Side-chain swaps in a nanobody against a phage CI repressor domain protein

The target was a bacteriophage CI repressor N-terminal domain-containing protein: MIKFDNSRNVINRILSAYKLKTVKSLADRWDITASVIGSRVQRNTFPSDFVIKCILDTGADLKWLCTGEGEPNIDGIKTEKKSIELSSEALEKLERIAALKNSGAITDDEYQLLKSSIFNK

The starting binder was a nanobody: EVQLVESGGGVVQPGRSLRLSCAASGFTLSYYLMHWVRQAPGKGLEWIGNIYVGGETDYNPSLKSLVTISRDDSTNTLYLQMNSLRAEDTAIYYCARGNFFSDDVEYFEYWGKGTLVTVSS

Computed backbone of the complex, before any changes:
Amino acid sequence: MIKFDNSRNVINRILSAYKLKTVKSLADRWDITASVIGSRVQRNTFPSDFVIKCILDTGADLKWLCTGEGEPNIDGIKTEKKSIELSSEALEKLERIAALKNSGAITDDEYQLLKSSIFNK
Amino acid sequence: EVQLVESGGGVVQPGRSLRLSCAASGFTLSYYLMHWVRQAPGKGLEWIGNIYVGGETDYNPSLKSLVTISRDDSTNTLYLQMNSLRAEDTAIYYCARGNFFSDDVEYFEYWGKGTLVTVSS
């Protein structure tokens, strides 16, 4: 079962995690064009790379980003860049992605892409 | 059908506090960037603040000490708390759903009909 409601809602949650108001401001933050983000909304495709980058930058909860359920977890770690427990955070994110795969919410290909994005940072 | 209905306006004495409500229907309030905006007699629209999807708020610097935006997800209702009201706060108060392609007030997607607050002194 896919537990990703739609790409527009996911992008709105990503914007919230960064405290940004528009797709243009997010695109500027990520040094990409706004059309890259807009095409994900138009196609309603899961933006796995954006989700991973958002988690790594803000600490936002994967389940909340994907579905709106649960706690956003953005107040607890959003600005604290002195943390060096990166392996613990990465492990938690990998476990949540694995749970999404096991539940059928994402495909094996999507899982591999998300996993790759965590390490490719 | 998306609707926003403001309430809680009325005549109030200077120095008092007032809480406005915005009941949303046709969409889940917590999935969108939501704004409060006011228009004083003979003036343009003035942005008061917003609440992000994740619950964090951002305010017009000139008003931030006087206002608080909150949201009750269980009732799908947005609130504006205003304190220490003055005659200059007399205005029609609107809630609006943000447009993630533009943060200009004139491009907000949906608007309520407004609720009038009159501060008599």

The site combined a helical face of the target, including Arg8, Asn12, Ser16 and Val23, with a loop from Lys19 to Thr22. Numbering is sequential along each chain and follows no antibody scheme. Every structure and effect described here was computed, not measured. Each variant was built on the best design so far, called the reference, and compared with it.

The first swap was Tyr31→Asn in the binder's CDR1 loop, where tyrosine only grazed target Asp5, Asn9, Asn12, Arg13 and Thr67. Next to the reference, this variant was predicted to bind better, and it was kept. Asn31 packed against target Asn9 and made a hydrogen bond to Arg13 and a backbone hydrogen bond to Asn12, although binder Val53 lost its packing on target Ser16. A short amide apparently suited this polar surface.

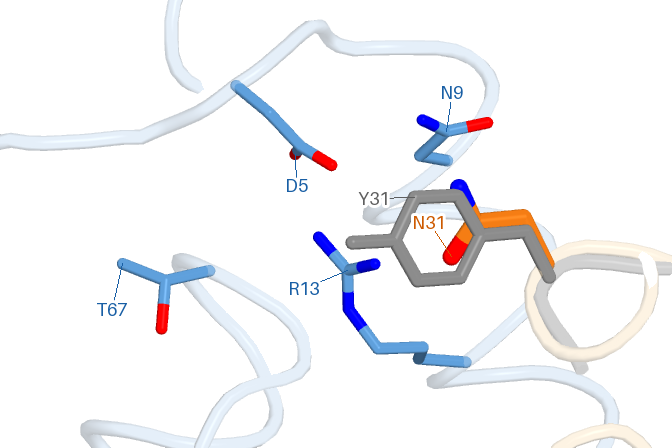
Tyr31→Asn, with the old side chain gray, the new one orange, and target Asp5, Asn9, Arg13 and Thr67 blue. Only one of the repeated predictions is pictured each time, with dashes for its possible hydrogen bonds; some don't hold up in repeat predictions, and the text doesn't count them.

Val53→Pro changed a CDR2 residue that rested on target Asn12 and Arg13. It counted as a predicted upgrade and was carried forward. Pro53 lay against target Asn12 and Ser16, while binder Glu56 lost its salt bridge to target Lys19. The compact ring may have fitted the helix while stiffening the binder's loop.

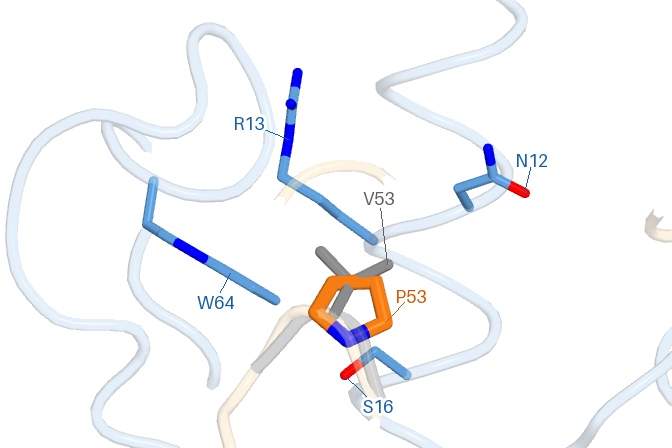
Val53→Pro beside target Asn12, Arg13, Ser16 and Trp64.

Leu33→Lys/Asn99→Pro replaced a CDR1 leucine that packed against target Lys21 and a CDR3 asparagine that brushed target Arg8 and Lys21. The pair was expected to weaken binding greatly and was dropped. No reliable bound arrangement emerged. Repulsion between lysines or a proline-distorted CDR3 could have been responsible.

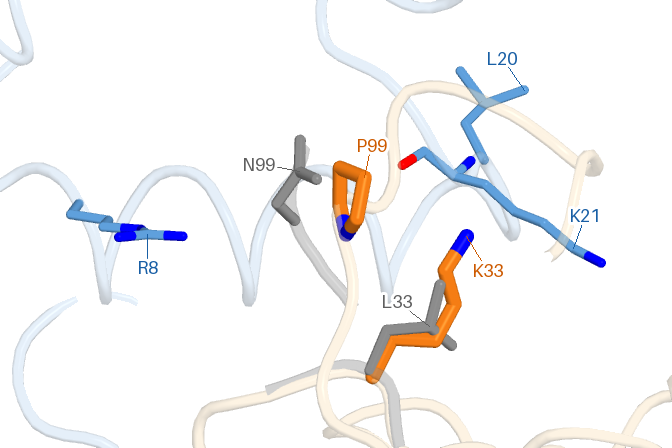
Leu33→Lys/Asn99→Pro laid onto the earlier pose, with target Arg8, Leu20 and Lys21.

Phe101→Trp/Val105→Pro altered CDR3, where Phe101 skimmed target Thr22 and Val105 had no steady contact. The binder bearing both was modelled as binding better and became the reference. Trp101 packed against target Val23 and Gly38, and binder Phe100 gained packing on target Asn12. The larger ring plausibly covered more surface, but Pro105, though without steady contact, might have helped shape the loop, so neither swap earned sole credit.

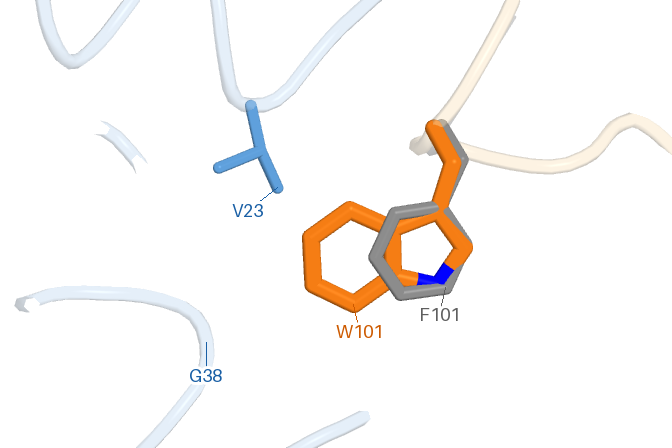
Phe101→Trp beside target Val23 and Gly38.

Asn31→Tyr restored the original residue where asparagine engaged target Asn9, Asn12 and Arg13. Relative to the reference, predicted binding was far worse, so Asn31 stayed. The variant could not be placed on the target with confidence, supporting the inference that the amide's hydrogen bonds served better here than aromatic bulk.

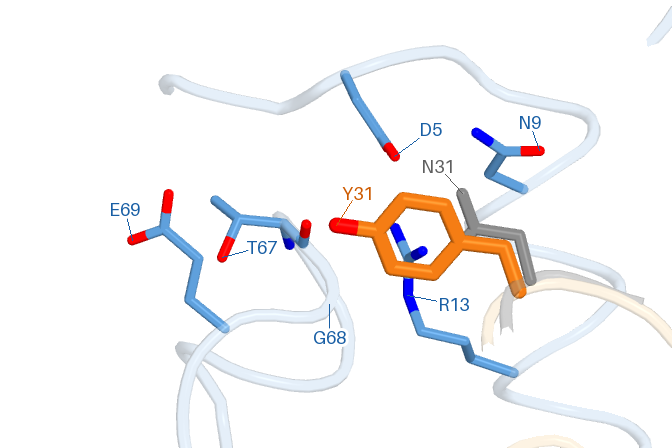
Asn31→Tyr laid onto the earlier pose, near target Asp5, Asn9, Arg13 and Thr67.

Leu29→Ile involved a CDR1 residue with no lasting target contact. The prediction was for essentially unchanged binding, and leucine was retained. Isoleucine made no lasting contact either, which probably explained the indifference.

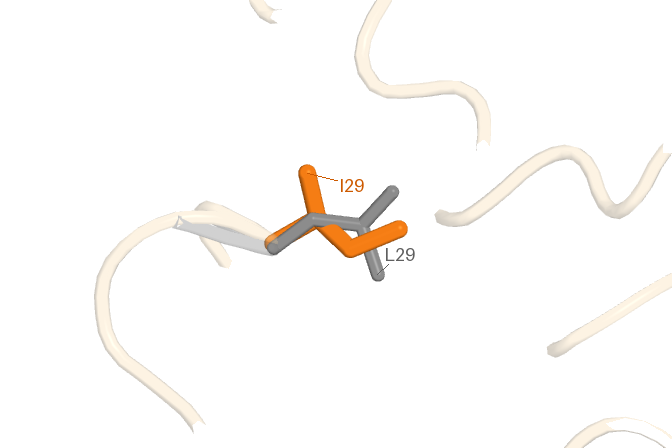
Leu29→Ile, with no target residue near enough to draw.

Tyr52→Phe/Asp103→Pro spanned CDR2 and CDR3. Tyr52 lay against target Ser16, Lys19 and Lys21 and hydrogen-bonded to the Lys19 backbone, while Asp103 touched target Lys21 and Thr22. Beside the reference, this variant was computed to bind far worse and was discarded. It yielded no dependable complex. The missing hydroxyl, the lost negative charge or proline's backbone restriction could each have contributed.

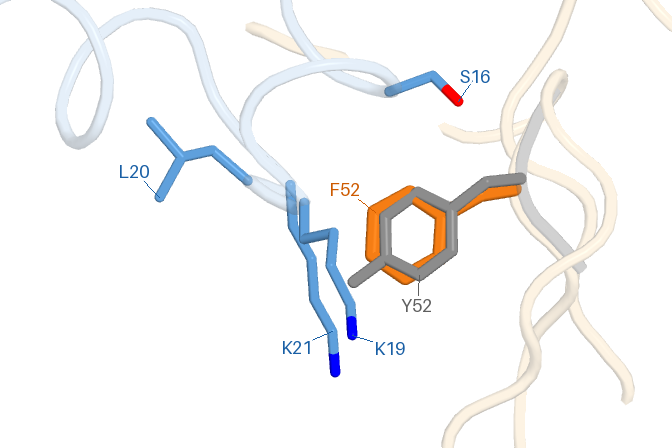
Tyr52→Phe beside target Ser16, Lys19, Leu20 and Lys21.

Pro53→Phe replaced the ring seated on target Asn12 and Ser16. This amounted to a large predicted downgrade, and proline remained. The binder found no convincing placement. Since both valine and proline had been accommodated, phenylalanine was probably too large.

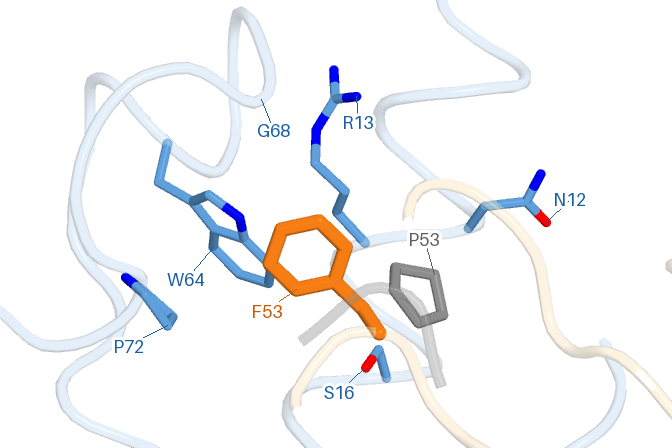
Pro53→Phe near target Asn12, Arg13, Ser16 and Trp64.

Leu33→Glu put an acid where leucine leaned on target Lys21. It was expected to weaken binding sharply and was not kept. Glu33 still packed against that lysine but formed no salt bridge. Binder Trp47 gained packing and Tyr52 a hydrogen bond with the same lysine, while Asn50 lost its bond. These contacts did not readily explain so large a loss, though partly burying an unpaired charge might have been costly.

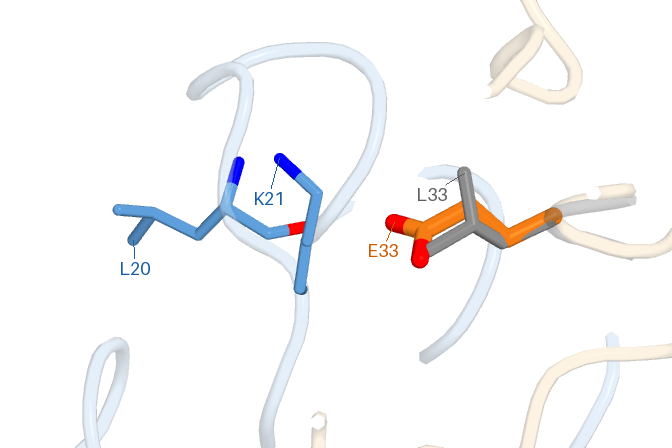
Leu33→Glu beside target Leu20 and Lys21.

Asn50→Arg changed the CDR2 residue that hydrogen-bonded to target Lys21. The binder carrying it was predicted to hold far less well than the reference and was set aside. Arg50 packed against the lysine, bringing positive charges together. Binder Asp58 lost its salt bridge to that lysine and Asp103 gained one, apparently without offsetting the repulsion.

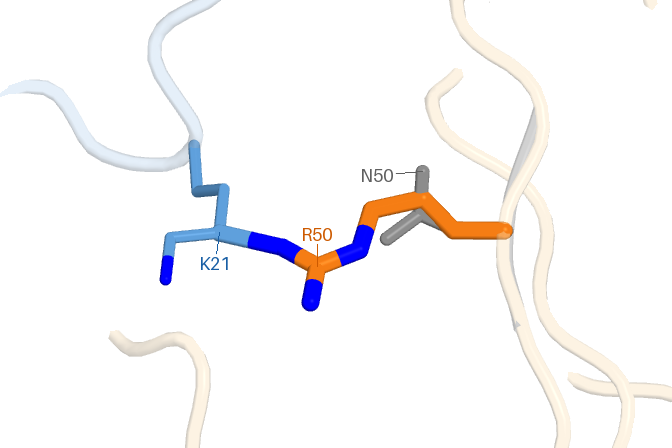
Asn50→Arg beside target Lys21, with the old binder laid onto the new pose.

Leu33→Asn/Tyr52→Phe altered two neighbors of target Lys21, the tyrosine also touching target Ser16 and Lys19. Relative to the reference, modelled binding was about the same, and neither swap was adopted. Asn33 scarcely reached target Lys21, while Phe52 lost the backbone hydrogen bond but added packing on target Leu20. Binder Trp47 and Asp58 gained packing on target Lys21 as Asn50 lost its bond to it. The hydroxyl thus seemed dispensable in this setting, casting suspicion on Asp103→Pro in the earlier pair.

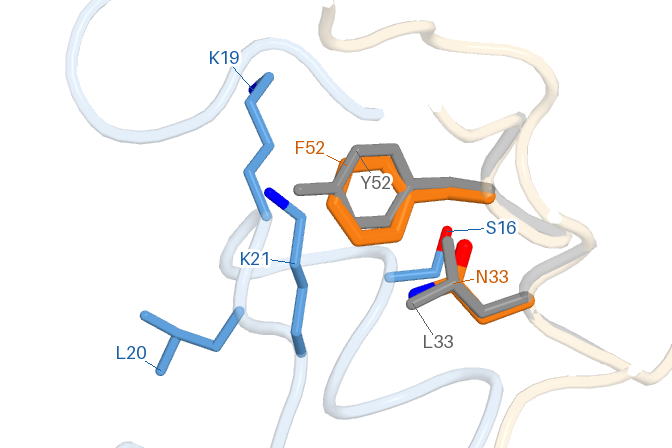
Leu33→Asn/Tyr52→Phe beside target Ser16, Lys19, Leu20 and Lys21.

Phe100→Arg/Asp103→Leu returned to CDR3. Phe100 nestled among target Arg8, Ile11, Asn12, Leu15, Val23 and Val41, its backbone hydrogen-bonded to that of Val23, and Asp103 met target Lys21 and Thr22. The prediction was for greatly reduced binding, and the pair was rejected. No trustworthy complex resulted. Arginine probably suited a largely hydrophobic pocket beside target Arg8 poorly, although its effect could not be separated from that of losing the aspartate.

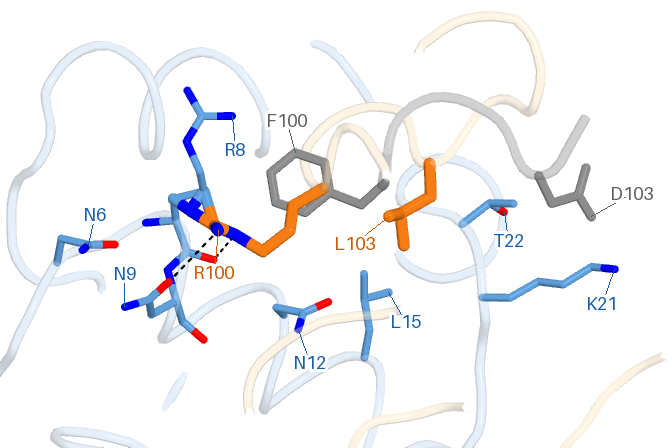
Phe100→Arg/Asp103→Leu near target Arg8, Asn12, Leu15, Lys21 and Thr22.

Tyr52→Leu substituted a branched side chain for the ring lying across target Ser16, Lys19 and Lys21. Next to the reference, the variant was predicted to bind far worse and was dropped. Leu52 made only glancing contact with target Ser16, Lys19 and Leu20, suggesting that it lacked the reach and flat face of tyrosine or phenylalanine.

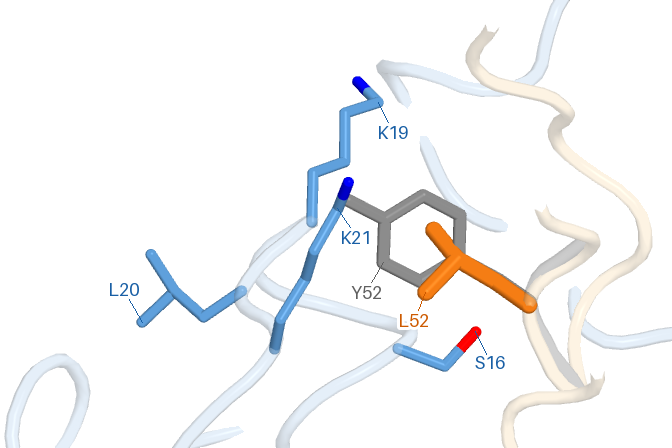
Tyr52→Leu beside target Ser16, Lys19, Leu20 and Lys21.

Tyr52→Trp enlarged that same ring and removed the hydroxyl near the target Lys19 backbone. It represented a large computed downgrade, so tyrosine stayed. Trp52 packed against target Ser16, Lys19, Leu20 and Lys21, but the binder shifted and its Asp58 lost the salt bridge to target Lys21. The extra bulk apparently fitted only at the expense of neighboring interactions.

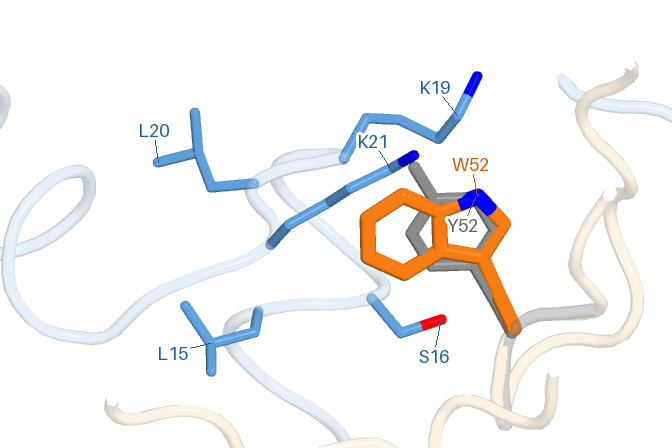
Tyr52→Trp near target Ser16, Lys19, Leu20 and Lys21, with the old binder laid onto the new pose.

Glu56→Asp shortened a CDR2 acid resting on target Lys19. It was expected to leave binding about as it was and was not adopted. Asp56 kept the packing and added a salt bridge to that lysine, perhaps gaining little because water competes for such charges.

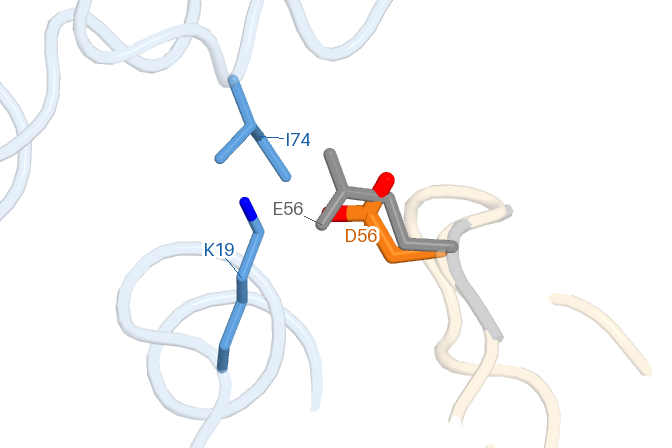
Glu56→Asp beside target Lys19 and Ile74.

Glu56→Gln removed the charge from the same contact with target Lys19. The binder bearing it was modelled as holding about as well as the reference, which stood. The binder shifted, and Gln56 hydrogen-bonded to target Ser16, including its backbone. Negative charge therefore seemed optional here.

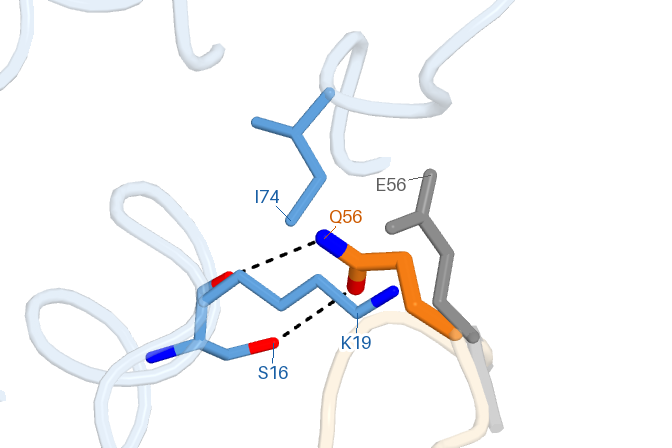
Glu56→Gln beside target Ser16, Lys19 and Ile74.

The best design overall carried Tyr31→Asn/Val53→Pro/Phe101→Trp/Val105→Pro. It had a confidently modelled interface and was predicted to bind far better than the start. Its sequence was: EVQLVESGGGVVQPGRSLRLSCAASGFTLSNYLMHWVRQAPGKGLEWIGNIYPGGETDYNPSLKSLVTISRDDSTNTLYLQMNSLRAEDTAIYYCARGNFWSDDPEYFEYWGKGTLVTVSS

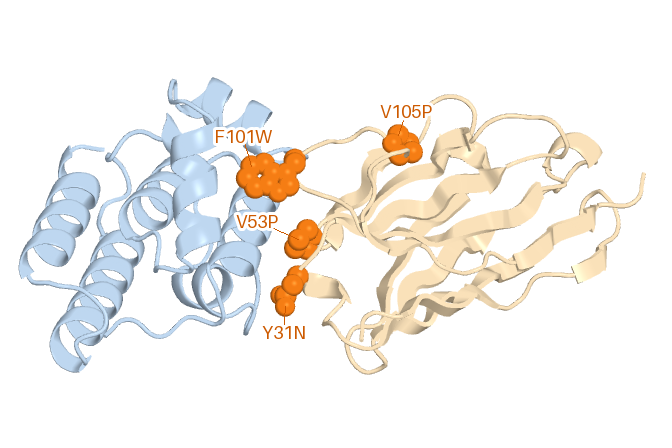
The final complex, with the target pale blue, the binder pale orange and side chains differing from the start as orange spheres.

Against this target's helical face, the predictions favored a small hydrogen-bonding residue at binder position 31 and a compact one at 53, with asparagine and proline the best tried. In CDR3 they favored Phe100 in the hydrophobic pocket, Trp101 over target Val23 and Gly38, Asp103 beside the target loop, and Pro105, although each was tested only in a paired swap. Around target Lys21, they favored a tyrosine-sized aromatic ring at binder position 52 and uncharged residues at 33 and 50. The salt bridge from binder Asp58 also looked worth preserving, since its loss accompanied large predicted declines, though it was never tested directly. Binder positions 29 and 56 tolerated conservative swaps. The predictions argued against bulky rings at 31 and 53, leucine or tryptophan at 52, and new charges at 33 or 50, even a negative one that seemed to complement the target's lysine.